# Side-chain swaps in an antibody Fv modelled against the toxin RelE

The binder covers a patch of RelE made of neighbouring β-strands, the loops around them and the beginning of a helix. This surface mixes nonpolar side chains, exposed backbone and a cluster of acidic residues. The target is the addiction module toxin RelE from the Parcubacteria group, possibly a single domain of it, and the binder is an antibody Fv. All structures and binding outcomes here come from prediction, and none has been measured.

Target sequence: MRKIFPTGTFCRDVKRIVRRKRDISALYEIIEYLRIGKDIRLTSRPHKLQGKYEGCWECHIESDWILVWEYEDGGIVLARTGSHADLFE

Starting design: VH: EVQLVQSGAEVKKPGESLRISCKGSGYDFTRKYISWVRQMPGKGLEWMGRIYPGDSDTNYSPSFQGHVTLSADKSISTAYLQWSSLKASDTAIYYCARSFRYIPSLFLSWGQGTLVTVSS VL: DIQMTQSPSSLSASVGDRVTITCRASQSDSNSLNWYQQKPGKAPKLLIYAATFLASGVPSRFSGRLSGTDFTLTISSLQPEDFATYYCQQVYNNIVTFGQGTKVEIK

Folding the sequences together gives this model.
């Protein structure tokens, strides 16, 4: 099992998603899978990022909803979550 | 294993310059913040500032701005804390501490400390 | 306020006692609230992060809580190895601030 380190920006991103009335349980399910090491390749298409988020991973929660995280010190740093527009534009 | 190894104790006189070091190993040095923390004899912890060695982005506590210089040499995974002119009030233990790039205030691992003694 | 208000500054307790240390945070943002443990002659060690999360290797007798701006550390059953000084930490306007410390001594 891995430690979860939410960033301040990630917490603000979650608040935005809640205000937009999206089902946050889908996000927490994927985070739990990452925490316990469950394979998400078939459901969420994880891949490594380049550029601004080099060293981070991205996966898909639902349509136009992504999670960005980094593996560090045997744990998981939750960097960002939201739409591509919110995170990359 | 992540380690931060600091340079040895220093005994200096007022007015002298000094640079102490913190060498990181077991992780990507360019992708973590290094902070410096002062602990004066018998006192608590004081954050001095931080540097991101990957791009040299540097932030100072207002109490230390202009009094010290933070730098890093990423080719040898080493961060530096430097004074141009030491004062007796600089007598303290100085720690370096490592943080995630996205949580720069979370001091995950610490160096062993460097005792700096400044006296005439 | 440049430093967090931390209380008590020292306490003496027996093995097995419940110990609580409190800091007044300048804001209720739990992500910026951490606890560190420092033993004599040693570097500080991360104990609690984001108000309530235990760092790796920290025993479950340690817990953190945030209620409003009251940021607390509890040791449910004090052990001999818990003899140390404890520091709270927050970040406000990109400035890291520590509490003044609480020295825990075992009777």
């Amino acid at each position: 099992m891995r430690k979860i380190f939410p960033t301040g920006t990630f917490c603000r991103d979650v608040k935005r998603i809640v205000r937009r009335k999206r089902d946050i349980s889908a996000l927490y399910e994927i985070i739990e899978y990452l925490r316990i090491g469950k394979d998400i390749r078939l459901t969420s298409r994880p891949h490594k990022l380049q550029g601004k988020y080099e060293g981070c991973w991205e996966c898909h929660i639902e349509s136009d909803w992504i999670l960005v995280w980094e593996y560090e010190d045997g744990g998981i740093v939750l960097a960002r979550t939201g739409s591509h527009a919110d995170l990359f534009e | 294993e992540v380690q931060l190894v600091q340079s040895g104790a220093e005994v200096k006189k007022p007015g002298e310059s000094l640079r102490i070091s913190c060498k990181g190993s077991g992780y990507d040095f360019t992708r973590k913040y290094i902070s410096w923390v002062r602990q004066m004899p018998g006192k608590g912890l004081e954050w001095m500032g931080r540097i991101y060695p990957g791009d040299s982005d540097t932030n100072y506590s207002p109490s230390f701005q202009g009094h010290v210089t933070l730098s890093a040499d990423k080719s040898i995974s080493t961060a530096y804390l430097q004074w141009s002119s030491l004062k007796a009030s600089d007598t303290a233990i100085y720690y370096c501490a490592r943080s995630f790039r996205y949580i720069p205030s979370l001091f995950l691992s610490w160096g062993q400390g460097t005792l700096v003694t400044v006296s005439s | 306020d440049i430093q967090m208000t931390q209380s008590p500054s020292s306490l003496s307790a027996s093995v097995g006692d419940r110990v609580t240390i409190t800091c007044r945070a300048s804001q209720s943002d739990s992500n910026s609230l951490n606890w560190y443990q420092q033993k004599p002659g040693k570097a500080p060690k991360l104990l609690i992060y984001a108000a309530t999360f235990l760092a790796s290797g920290v025993p479950s007798r340690f817990s953190g809580r945030l209620s409003g701006t009251d940021f607390t550390l509890t040791i449910s059953s004090l052990q001999p190895e818990d003899f140390a000084t404890y520091y709270c930490q927050q970040v406000y306007n990109n400035i890291v601030t520590f509490g003044q410390g609480t020295k825990v001594e075992i009777k």

Residues are numbered sequentially along each chain, without an antibody numbering scheme. Those labelled heavy or light belong to the binder. Each variant is built on the running best and compared with it.

## Heavy I103Q

Heavy I103Q, in CDR-H3, gives a large predicted loss. The original isoleucine rests against target Phe5 and Thr7, whereas the glutamine variant cannot be placed reliably on the target. A polar amide is probably a poor substitute for hydrocarbon beside the phenyl ring. The starting design remains the running best.

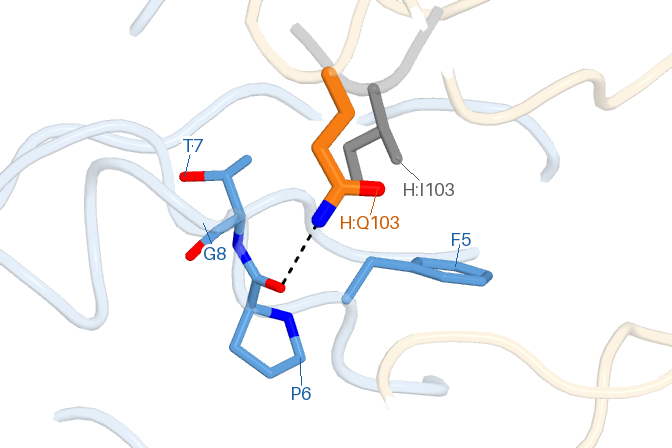
Heavy I103Q near target Phe5, Pro6, Thr7 and Gly8, with the old side chain in gray, the new one in orange and target residues in blue. Throughout, dashed lines are the polar contacts of just the one model drawn; the discussion ignores those that don't recur across predictions.

## Heavy R101L

With heavy R101L, also in CDR-H3, computed binding goes down sharply, and the swap is dropped. Heavy Arg101 forms a salt bridge with target Glu70 and a hydrogen bond to the backbone of target Glu54. Leucine's side chain can make neither, which may explain why no dependable complex emerges.

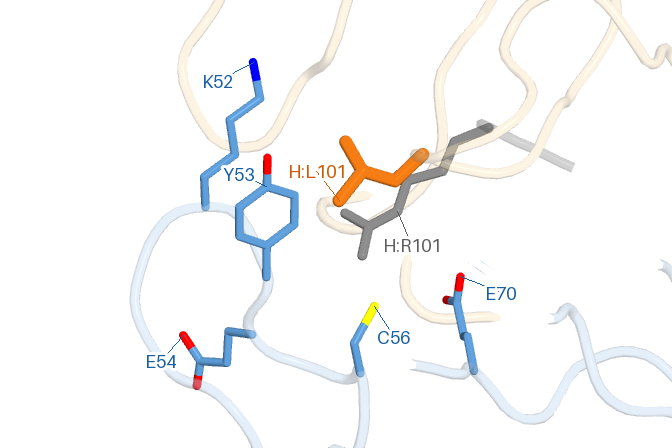
Heavy R101L beside target Tyr53, Glu54, Cys56 and Glu70.

## Heavy L106N

The CDR-H3 swap heavy L106N is predicted to be very harmful. Heavy Leu106 lies against target Phe5, and with asparagine the binding arrangement becomes uncertain. As at heavy position 103, an amide replaces a nonpolar neighbour of this ring, suggesting that the ring prefers hydrophobic cover. Leucine stays.

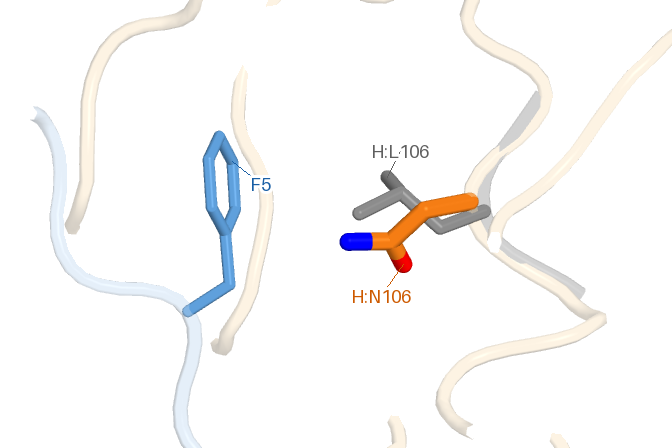
Heavy L106N and target Phe5.

## Light Y49K

Light Y49K, a framework swap, ranks far lower and is discarded. Light Tyr49 both leans on target Phe5 and hydrogen-bonds to the backbone of target Ile4. The lysine variant has no trustworthy placement, plausibly because a flexible, charged chain cannot stand in for a flat ring carrying a well-positioned hydroxyl.

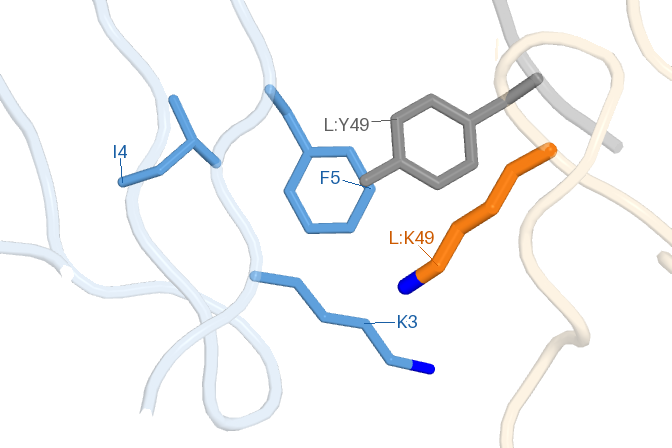
Light Y49K alongside target Lys3, Ile4 and Phe5.

## Heavy R31Y

A large predicted loss follows heavy R31Y in CDR-H1. In the starting design, heavy Arg31 shares the partners of heavy Arg101, pairing with target Glu70 and hydrogen-bonding to the target Glu54 backbone. Tyrosine brings no positive charge to this acidic region, a possible reason that the complex is no longer modelled with confidence. Arginine is retained.

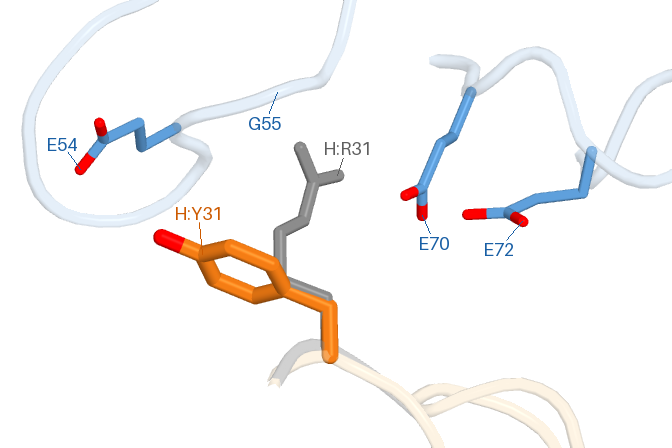
Heavy R31Y near target Glu54, Gly55, Glu70 and Glu72.

## Heavy D55N and heavy I103L

Together, heavy D55N and heavy I103L rank higher, and this variant becomes the running best. Heavy position 55, in CDR-H2, has no consistent contact with the target as either aspartate or asparagine. Heavy Leu103 touches target Phe5 and Thr7 just as isoleucine does, keeping the nonpolar character that glutamine lacks.

The contacts therefore do not explain the predicted gain. Leucine's branching might fit better, or removing a negative charge might help near an acidic surface, but neither swap is tested alone.

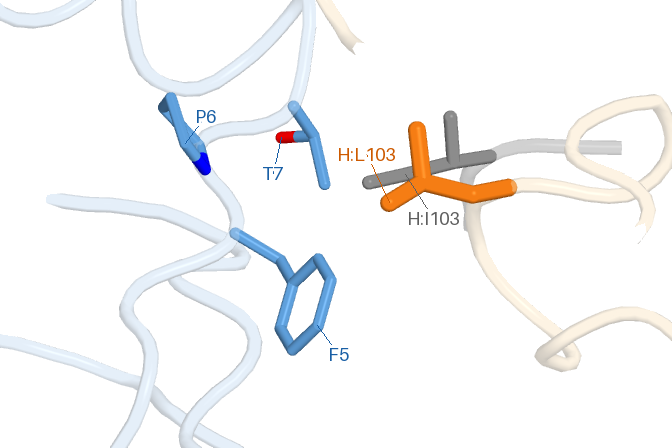
Heavy I103L against target Phe5, Pro6 and Thr7.

## Heavy F100L

Computed binding goes down with heavy F100L in CDR-H3. Heavy Phe100 spans target Phe5, Glu72, Asp73 and Val77, while leucine keeps only the contact with Glu72. Hydrophobicity alone appears insufficient here, and the breadth of the ring is probably needed to reach across the strands. Phenylalanine stays.

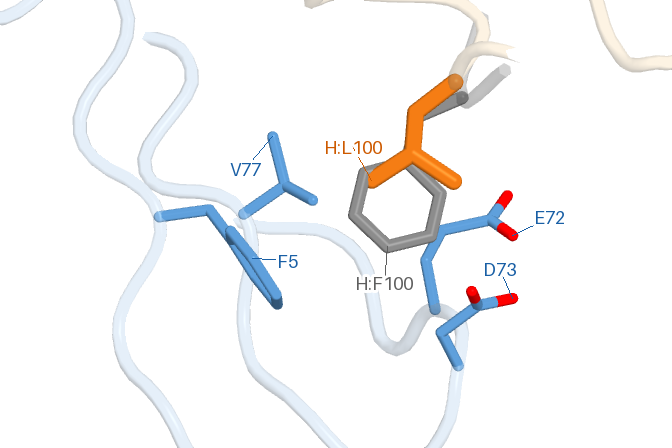
Heavy F100L among target Phe5, Glu72, Asp73 and Val77.

## Heavy K32R

Heavy K32R, in CDR-H1, ranks lower and is not kept. Heavy Lys32 forms a salt bridge with target Glu72, and arginine preserves that pairing while also pressing against the glutamate. The contacts offer no clear cause for the predicted loss, although the bulkier guanidinium group may be harder to accommodate.

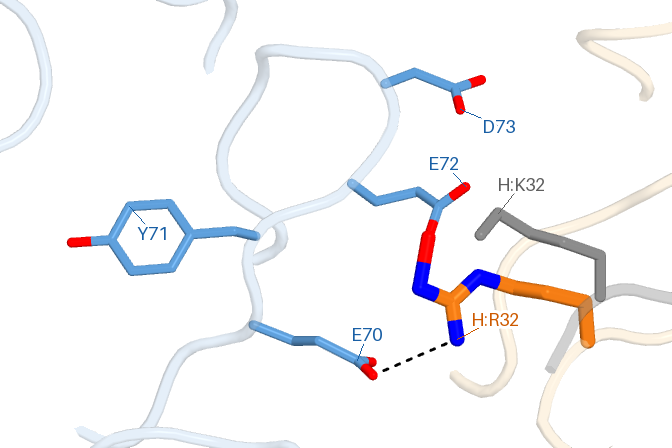
Heavy K32R next to target Glu70, Tyr71, Glu72 and Asp73.

## Heavy F100G and heavy L103Y

Combining heavy F100G with heavy L103Y is predicted to be severely harmful, and neither swap is carried forward. Glycine removes the ring that covers target Phe5, Glu72, Asp73 and Val77, and tyrosine adds bulk where leucine meets target Phe5 and Thr7. No reliable complex results. Losing the ring is a plausible cause given heavy F100L, but the effects of these swaps cannot be separated.

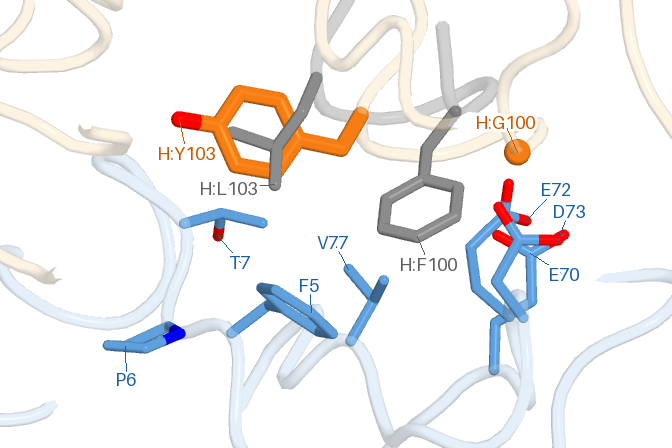
Heavy F100G and heavy L103Y with target Phe5, Thr7, Glu72, Asp73 and Val77.

## Light Y49F

Light Y49F brings a large predicted loss, so tyrosine remains. Phenylalanine keeps a ring that could meet target Phe5 but lacks the hydroxyl for a hydrogen bond to the target Ile4 backbone, and its complex is left uncertain. Taken with the lysine variant, this suggests that the position needs a hydrogen-bonding group held in place by the ring.

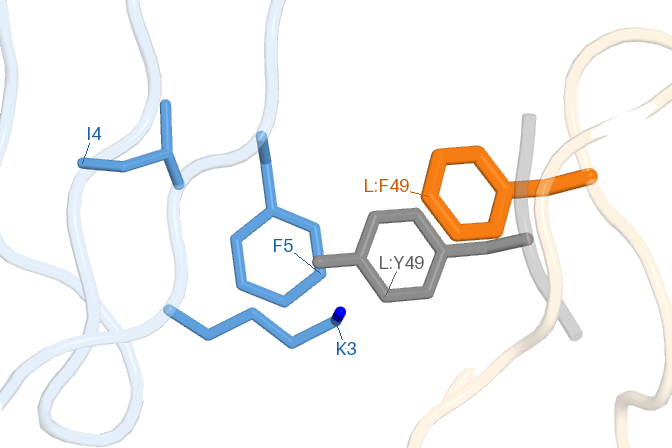
Light Y49F beside target Lys3, Ile4 and Phe5.

## Light N31Y

Computed binding goes up with light N31Y in CDR-L1, and the variant becomes the running best. Light Asn31 touches target Thr7, whereas tyrosine lies against Gly8 and Cys11 in the adjoining target helix. Because glycine has no side chain, it leaves a flat stretch of helix that an aromatic ring can approach closely, which may account for the result.

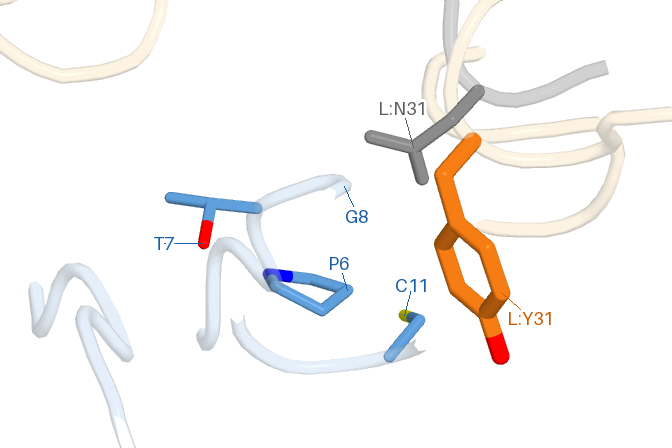
Light N31Y near target Pro6, Thr7, Gly8 and Cys11.

## Heavy K32N

Heavy K32N gives a predicted gain and joins the running best. Lysine rests against target Glu72 and forms a salt bridge with it, while asparagine only grazes that residue. New contacts appear elsewhere: heavy Arg101 settles against target Glu70, heavy Tyr102 reaches target Ala79, and light Tyr31 hydrogen-bonds to target Arg12.

Since arginine ranks below lysine and asparagine above it, size may matter more than charge at this position. A shorter side chain could let neighbouring loops sit closer to the target.

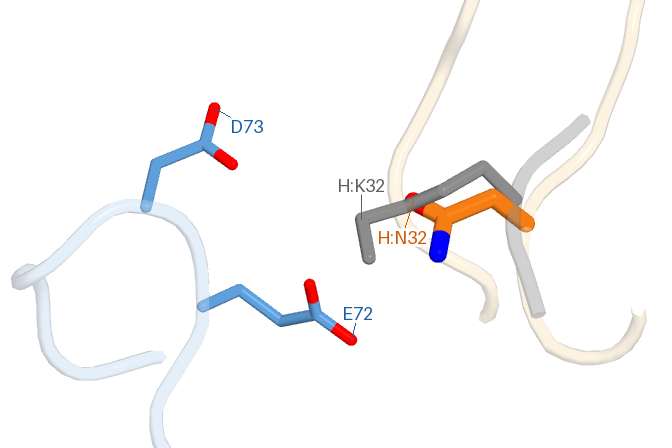
Heavy K32N with target Glu72 and Asp73.

## Heavy R101K

Heavy R101K ranks lower, and arginine is kept. Heavy Arg101 now lies along target Glu70, forms a salt bridge with it and hydrogen-bonds to the target Glu54 backbone. Lysine has the same charge yet holds no lasting contact. With leucine also predicted to be harmful, the likely requirement is arginine's reach and its ability to donate hydrogen bonds in several directions.

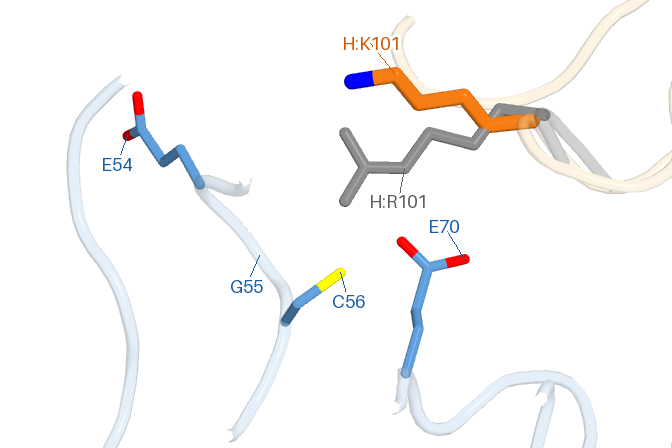
Heavy R101K near target Glu54, Gly55, Cys56 and Glu70.

## Heavy L108T

The CDR-H3 swap heavy L108T is predicted to be helpful and enters the running best. Leucine contacts target Phe5, whereas threonine just brushes target Asp73. Meanwhile heavy Arg98, already paired with Asp73, gains a salt bridge to target Glu72. The smaller, more polar residue may give that arginine room to engage the acidic loop, outweighing the lost nonpolar contact.

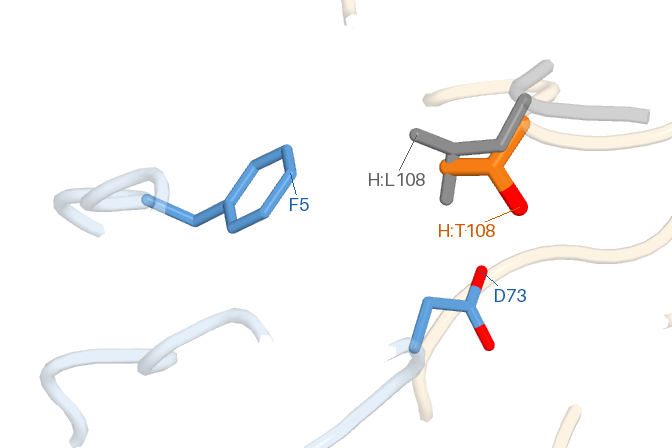
Heavy L108T with target Phe5 and Asp73.

## Heavy R98N and light Y49M

With heavy R98N and light Y49M together, computed binding goes down steeply, and both swaps are dropped. Asparagine cannot make the salt bridges of heavy Arg98 to target Glu72 and Asp73. Methionine lacks the ring and hydroxyl with which light Tyr49 engages target Phe5 and the Ile4 backbone. The variant has no dependable binding arrangement. Other swaps at light position 49 give large predicted losses alone, so the cost of heavy R98N itself is unknown.

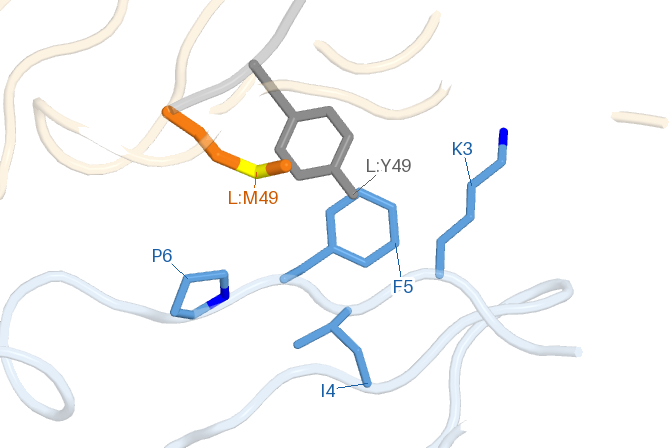
Light Y49M alongside target Lys3, Ile4, Phe5 and Pro6.

## The resulting design

The overall best carries heavy K32N, D55N, I103L and L108T, together with light N31Y. It ranks far higher than the starting design, and its interface is predicted with confidence.

Final sequence: VH: EVQLVQSGAEVKKPGESLRISCKGSGYDFTRNYISWVRQMPGKGLEWMGRIYPGNSDTNYSPSFQGHVTLSADKSISTAYLQWSSLKASDTAIYYCARSFRYLPSLFTSWGQGTLVTVSS VL: DIQMTQSPSSLSASVGDRVTITCRASQSDSYSLNWYQQKPGKAPKLLIYAATFLASGVPSRFSGRLSGTDFTLTISSLQPEDFATYYCQQVYNNIVTFGQGTKVEIK

In this model, heavy Asn32 hydrogen-bonds to target Glu72. The early contacts of heavy Arg31 and the bond from light Tyr31 to target Arg12 are not among the main interactions.

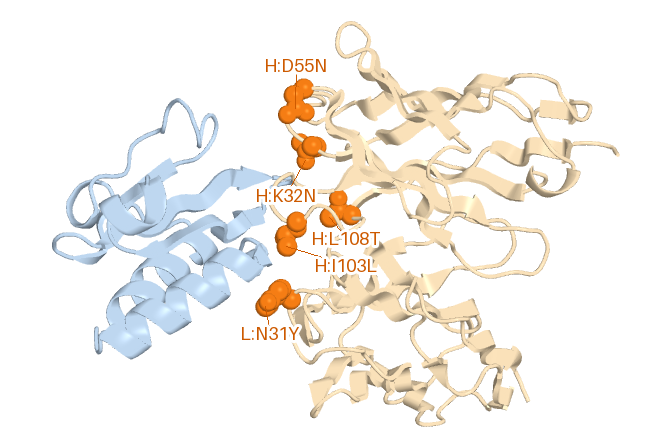
The whole final complex, with the target in pale blue, the binder in pale orange and side chains that differ from the start as orange spheres.

## What this target wants from a binder

The predictions favor nonpolar cover around target Phe5: a broad aromatic ring at heavy position 100 and aliphatic side chains at heavy 103 and 106. They favor tyrosine at light 49, where it also bonds to the target Ile4 backbone, and at light 31, against target Gly8 and Cys11. Heavy Tyr102 on target Cys56, Glu70 and Ala79, light Phe53 on target Pro6, and a backbone hydrogen bond from light Leu54 to target Lys3 complete the modelled interface, though these positions are untested.

On the acidic side, the predictions favor arginine at heavy 101 for target Glu70 and the Glu54 backbone, and arginine over tyrosine at heavy 31. Heavy Arg98 pairs with target Glu72 and Asp73, while small polar residues are preferred at heavy 32 and 108. The changes to avoid, by these predictions, are amides at heavy 103 or 106, a smaller side chain at heavy 100, loss of the hydroxyl at light 49, lysine or leucine at heavy 101, and added bulk at heavy 32.